Side-chain changes in a minibinder against a Thermoproteaceae peptidase A2 domain protein

A tyrosine at the start of a target strand lay at the heart of the binding site, between a hydrophobic helix face and an open backbone edge. The target was a peptidase A2 domain-containing protein from Thermoproteaceae, possibly a single domain of it, and the binder had 91 residues. All structures and shifts in binding were computed, and none was checked by experiment.

Target sequence: MPIVRINYAAQNTSPADALRMNGPVITIDVEPASVIWSFAQSRGIILNGAKTVPALIDTGALITAIDRSVLNQLGYPPYGTINLATAGGTVAVPIYLVKLVLFSNVPDPRARIILDNMTIASVDLSTQQYKALIGRDILRNVILIYDGVTGQITVTY

Starting binder: MITKKEFKEILEEFAELAEELGIDISEIIEAIAESFENFFGDDDDDDDDFEDFEFSEDFARWLFRVNGLDPDDSEEMRELMRKLARASRRR

Modelled complex:
Amino acid sequence: MPIVRINYAAQNTSPADALRMNGPVITIDVEPASVIWSFAQSRGIILNGAKTVPALIDTGALITAIDRSVLNQLGYPPYGTINLATAGGTVAVPIYLVKLVLFSNVPDPRARIILDNMTIASVDLSTQQYKALIGRDILRNVILIYDGVTGQITVTY
Amino acid sequence: MITKKEFKEILEEFAELAEELGIDISEIIEAIAESFENFFGDDDDDDDDFEDFEFSEDFARWLFRVNGLDPDDSEEMRELMRKLARASRRR
């Protein structure tokens, strides 16, 4: 059973306070979707490797989104666009097919979740510490335990 | 508003047009179709979120360039791009 576990700690704070102050941020890799990587490799083209970024688990987000500067480095364009309604009007959002790897920060090299061939929205997170939002499109398929008492996050499926 | 059926039809037309040029993109198209269902699989979603989905011409061009085809150098490729654009807006 794949498990991602995060024990939050910051200098001179409790894990619970660190989780409250910073939110449920996890480390992820963003890399080319396996089907796209294989398609390119079969033609002698090697796409860029994984980009490691902080991601915020966000139960308030309908869809998973990644900063455009990260997605621009994949080596292939978005496969389409969709329009999203916002308070300021409709915004066209590029969508990519990618592979995500979610990491624990505890010592267990098998403690990771691999989500291949995922549709991901490209958005502007340039002003944020995190570069991705993990939304309910992912969270609907996992058990998420937000342990505010101990300052611990667990994601499993 | 794009239904799951309409989205799959657009993807199938794209795959058929690519096959006419000798390019097998079936695995990519299947992955896109499956991922799109998961991305928007909640029946409670507002249908306005799917309004005006368009396939990326740049993505189609990239797939062809990876296979050594220049999408700007042939009438055949330009016709494929026009067909793809019409399929995206057919909703």

The binder's second and third helices covered the target's Val35, Ile36, Phe39 and Pro77, while a short binder strand ran alongside target residues Tyr79 to Asn83. Each variant was compared with the template, meaning the best design up to that point. All changes were in the binder.

F50N replaced a loop phenylalanine that had no steady target contact. The modelled interaction got stronger, and the variant became the template. Asn50 made no steady contact either, but binder Met1 and Phe7 now reached target Thr81 and Tyr79, respectively. Binder Asp52 gained a backbone hydrogen bond with target Asn83, while binder Asn67 lost its backbone bond to target Arg43. The benefit was probably indirect, with a polar loop residue letting the adjoining strand settle.

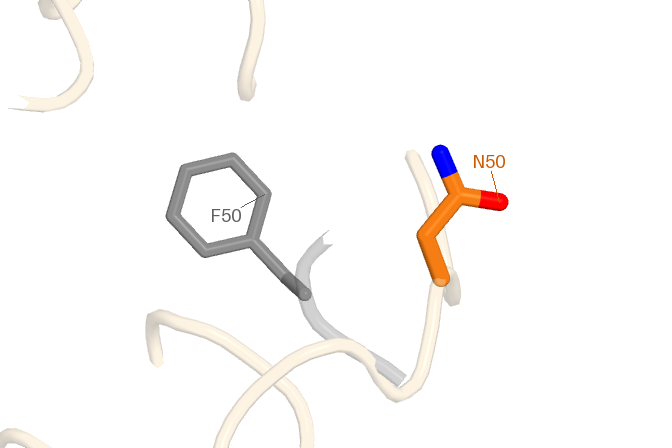
F50N, with the old binder laid onto the new pose and no target residue near enough to draw; close-ups show old side chains in gray, new ones in orange and target residues in blue. These views use one predicted model apiece and draw its polar contacts as dashes; the text goes by what most predictions agree on, which may be fewer bonds.

M1G and I25V shortened two loop residues that rested on target Thr81 and Phe39, respectively. The pair was predicted to be harmless and was not kept. Gly1 lost the threonine, Val25 still reached the phenylalanine, and binder Ile32 picked up target Leu97. The methionine contact appeared dispensable in this combination.

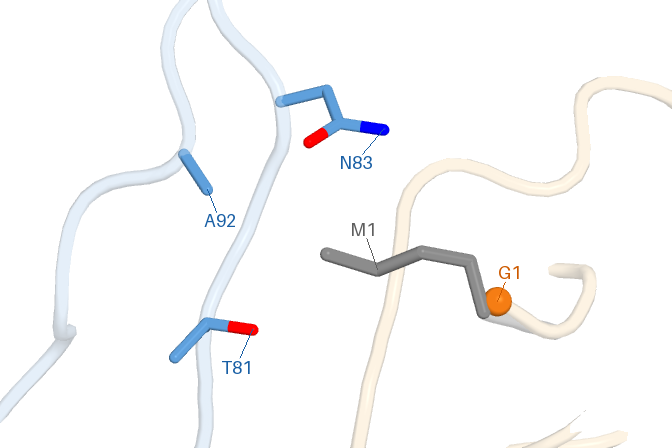
M1G near target Thr81, Asn83 and Ala92.

D52R and N67D altered a strand residue paired with target Asn83 and a helix residue hydrogen-bonded to target Arg43. Expected affinity was about the same, and the template stayed. Arg52 kept the backbone bond but not the packing, Asp67 formed a salt bridge with Arg43, and binder Ile23 left target Phe39. The new charge pair may simply have replaced a polar contact of similar value.

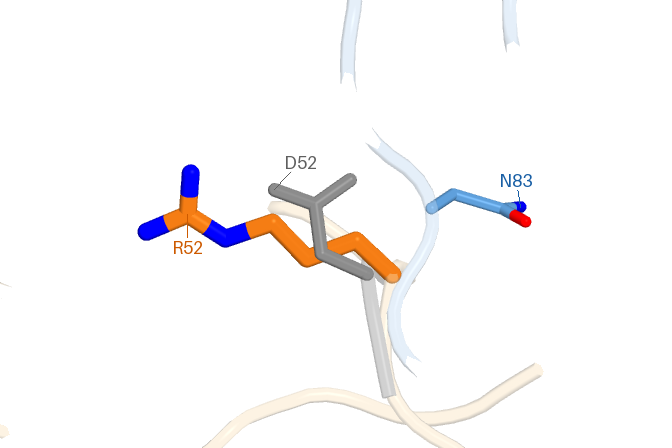
D52R beside target Asn83.

E27K reversed a charge on the second helix, at a position that only grazed target Val35. The variant was level with the template by the score and was set aside. Lys27 was just as peripheral, so its charge probably mattered little.

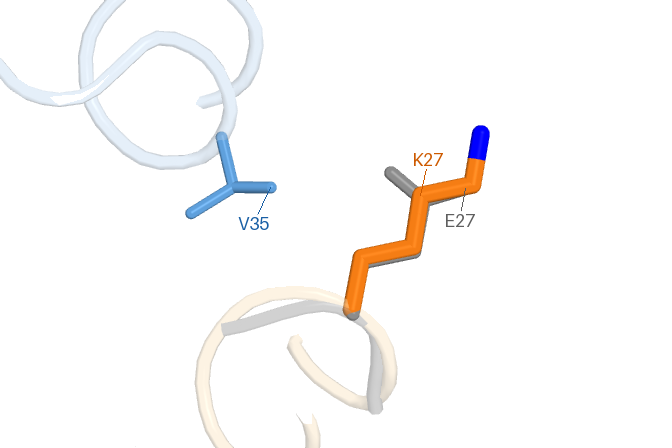
E27K beside target Val35.

D52R was then tested alone, replacing the aspartate that lay against target Asn83. It was predicted to be neutral and was not adopted. Side-chain packing was again lost while the backbone hydrogen bond survived, suggesting that strand pairing counted for more here than charge.

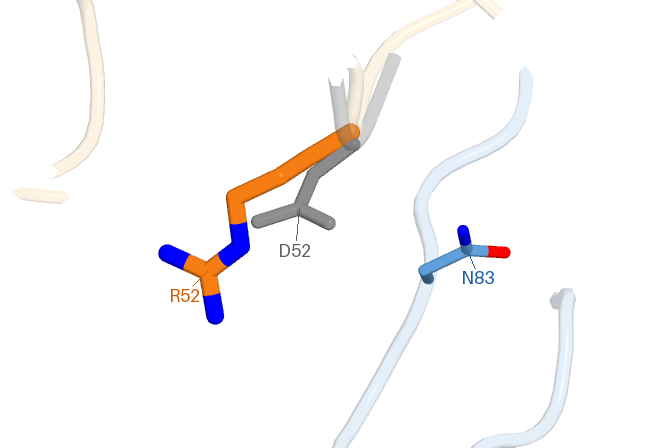
D52R beside target Asn83.

F39Q replaced a second-helix phenylalanine that contacted target Ile63, Ile82 and Thr119. The change was predicted to stabilize the complex and was carried forward. Gln39 lay against target Ile63 and Asp137, binder Phe40 reached target Thr119, and binder Asp52 added a hydrogen bond to target Asn83. Binder Ile23 and Ala31 lost contact with target Phe39 and Val35, respectively. An amide plausibly suited the neighborhood of a carboxylate better than an aromatic ring did.

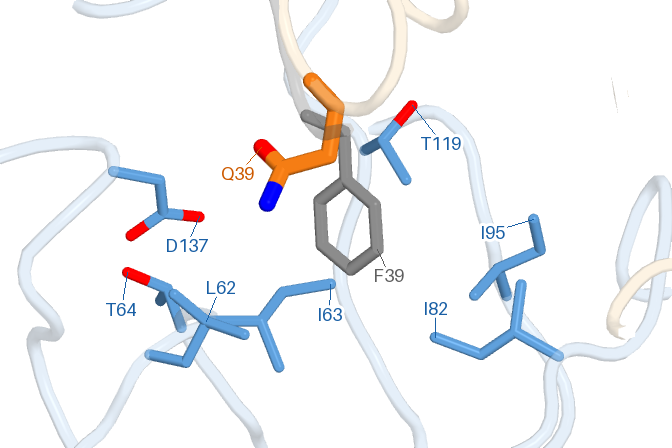
F39Q among target residues including Ile63, Ile82, Thr119 and Asp137.

N67D, on its own, put a charge on the residue that touched target Phe39 and hydrogen-bonded to target Arg43. The modelled interaction was essentially unchanged, as was the template. Asp67 kept the phenylalanine contact and formed the salt bridge, whose attraction may have been offset by the cost of taking water away from both charges.

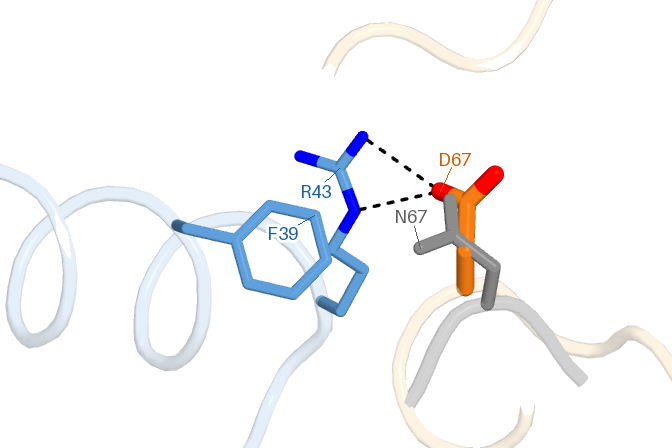
N67D with target Phe39 and Arg43.

F55H altered a strand residue that only brushed target Tyr79 and Gly80. It was expected to reduce affinity sharply and was discarded. His55 made similarly marginal contact, but binder Met1 and Phe7 came away from the target. Binder Gln39 moved from target Ile63 to Thr119, and binder Ile23 regained target Phe39. Direct contacts at position 55 did not explain the loss; the phenylalanine may have supported the binder's own core, where a more polar ring would fit poorly.

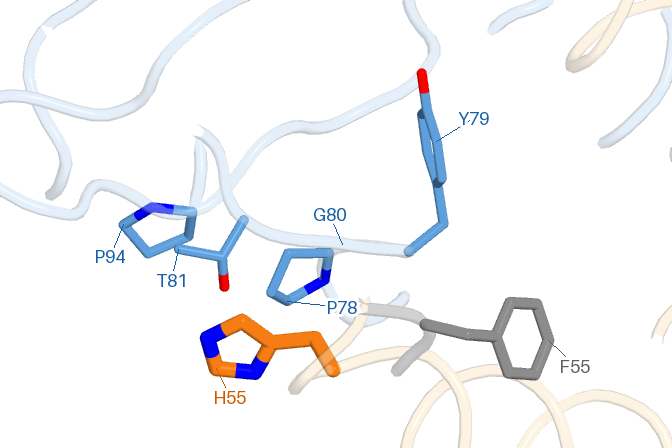
F55H near target Pro78, Tyr79, Gly80, Thr81 and Pro94, with the old binder laid onto the new pose.

D52N removed the charge from the residue that packed against and hydrogen-bonded to target Asn83. No real difference in affinity was predicted, and the template was retained. Asn52 preserved every one of these contacts, consistent with the charge being unnecessary.

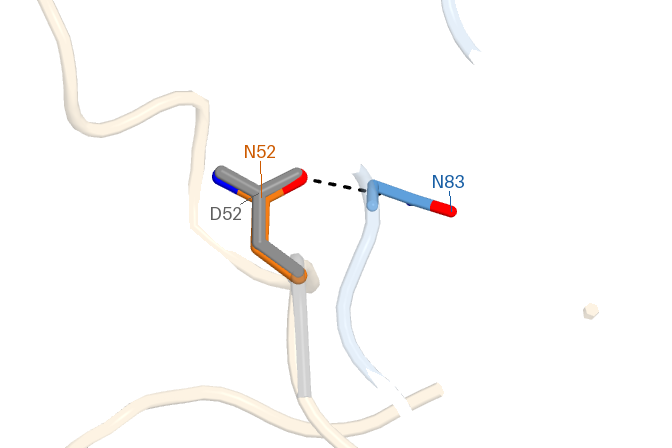
D52N beside target Asn83.

F59I replaced a third-helix ring that spanned target Ile36, Pro77, Pro78 and Tyr79. The change was predicted to destabilize the complex and was dropped. Ile59 reached only Pro77 and Tyr79, and binder Ser56 lost its hydrogen bond to the backbone of Pro78. Binder Gln39 and Ile23 shifted much as they had with F55H. The smaller, branched side chain probably could not cover a patch that suited a broad, flat ring.

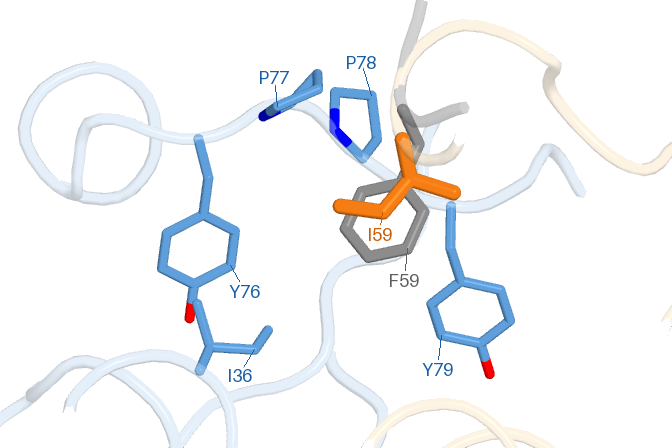
F59I against target Ile36, Tyr76, Pro77, Pro78 and Tyr79.

F7V shortened a first-helix residue that leaned on target Tyr79. This variant was inferior by the score and was not kept. Val7 had no steady target contact, binder Met1 left target Thr81, and binder Gln39 exchanged target Ile63 for Met118 and Thr119. Valine was likely too short to replace the contact between aromatic rings.

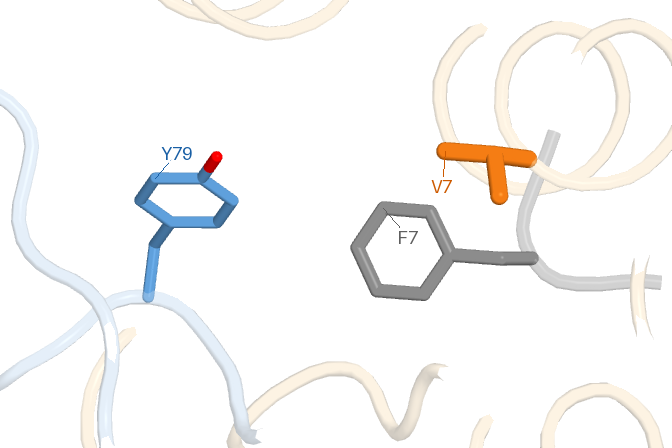
F7V beside target Tyr79.

D58E lengthened an acidic residue that sat on target Pro77. It was predicted to be harmless, without displacing the template. Glu58 kept the same contact, and the proline presumably offered its carboxylate nothing new.

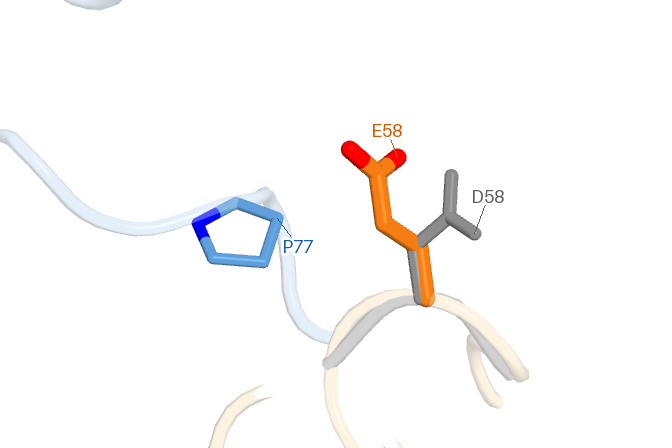
D58E beside target Pro77.

S35E replaced a second-helix serine that hydrogen-bonded to the backbone of target Asn117 and Thr119 and to the threonine's side chain. Expected affinity held steady, and the serine was kept. Glu35 retained only the bond to the Thr119 backbone but lay against target Leu97, Met118 and Thr119. Binder Gln39 and Phe40 lost target Ile63 and Thr119, respectively. New packing seemed to balance the lost contacts.

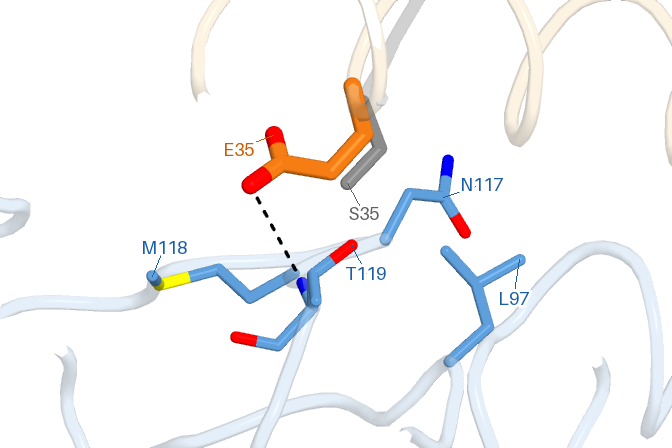
S35E with target Leu97, Asn117, Met118 and Thr119.

I32R and V66K introduced positive charges at an isoleucine that touched target Tyr79 and a valine that touched target Phe39, Arg43 and Ile45. The pair was predicted to be severely harmful and was rejected. The binder could no longer be placed reliably, so no new contacts could be read. Long, charged side chains on largely hydrophobic surfaces were a plausible cause, as was repulsion between Lys66 and Arg43, but neither change was isolated.

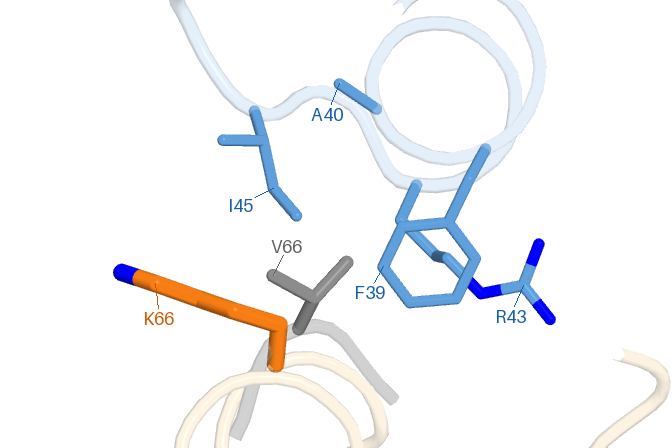
V66K near target Phe39, Ala40, Arg43 and Ile45.

M1T and E54Y both altered neighbors of target Thr81, which the methionine touched and the glutamate bonded to through its backbone. The modelled interaction got weaker, and the template stood. Thr1 only skimmed target Asn83, while Tyr54 kept the backbone bond and added packing on Thr81. Binder Asp52 lost its side-chain contacts with Asn83. The bulky tyrosine may have disturbed the strand, although its effect could not be separated from that of M1T.

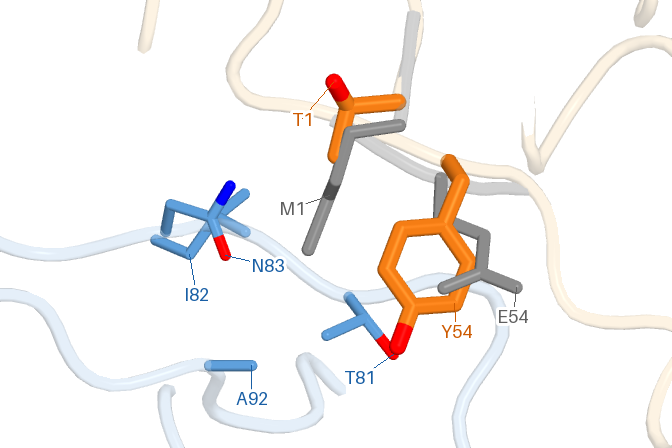
E54Y and M1T near target Thr81, Ile82, Asn83 and Ala92.

E27V put a hydrophobic residue in place of the glutamate at the fringe of target Val35. The predicted effect was negligible, and the change was not adopted. Both Val27 and binder Ala31 now touched Val35, but this patch was perhaps too exposed for extra packing to matter.

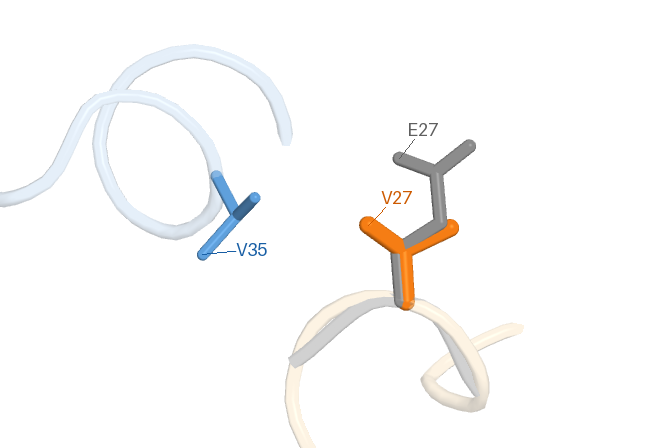
E27V beside target Val35.

E54N and V66A shortened the strand residue paired with target Thr81 and the helix residue contacting target Phe39, Arg43 and Ile45. Together they were expected to enhance affinity, and both entered the template. Asn54 kept the backbone bond, Ala66 touched only Phe39, and the backbone of binder Asp24 gained a hydrogen bond to Arg43. Alanine may have given the arginine room to move, or the neutral amide may have suited the strand; neither was tested alone.

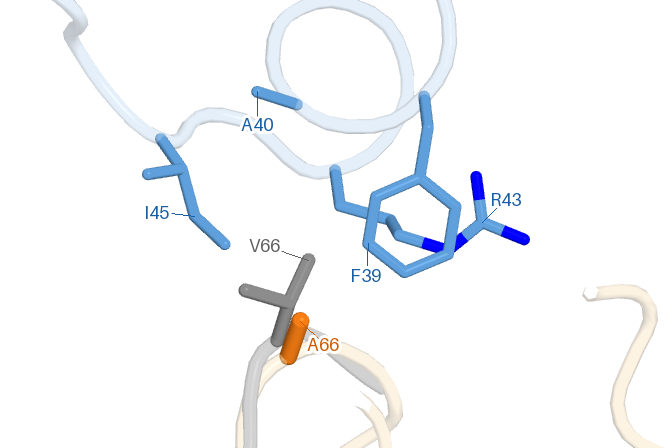
V66A near target Phe39, Ala40, Arg43 and Ile45.

This variant was the best overall and carried F39Q, F50N, E54N and V66A. It was far superior to the starting binder by the score, and its interface was predicted with confidence. In this model, binder Gln39 also hydrogen-bonded to target Asp137.

Final binder: MITKKEFKEILEEFAELAEELGIDISEIIEAIAESFENQFGDDDDDDDDNEDFNFSEDFARWLFRANGLDPDDSEEMRELMRKLARASRRR

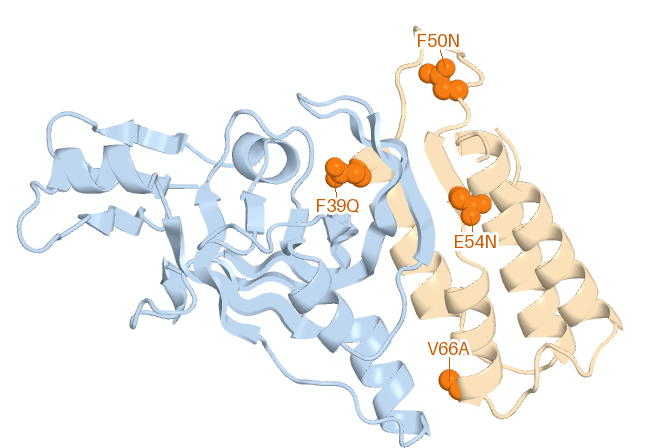
The final complex, with the target in pale blue, the binder in pale orange and side chains that differ from the start as orange spheres.

For this target, the predictions favored a hydrophobic center with polar edges. Binder Phe59 and Phe7 supplied aromatic contacts around target Tyr79, and Phe55 was preferred over histidine despite hardly meeting the target. Binder Ile28, Ile32, Trp62 and Leu63 completed the hydrophobic cover from target Val35, Ile36 and Phe39 to Pro77 and Tyr79, and Phe40 and Phe53 covered target Ile82, although none of these was varied alone. Binder positions 52, 54 and 56 held the target strand through backbone hydrogen bonds.

At the edges, the models favored glutamine at binder position 39 beside target Asp137, asparagine at loop position 50, and Asn54 together with Ala66. Position 35 accepted serine or glutamate, and positions 27, 52, 58 and 67 tolerated the changes tried, with no predicted gain from a salt bridge to target Arg43. The predictions argued against shrinking the rings at binder positions 7 and 59, making position 55 more polar, placing positive charges at both 32 and 66, and combining Thr1 with Tyr54.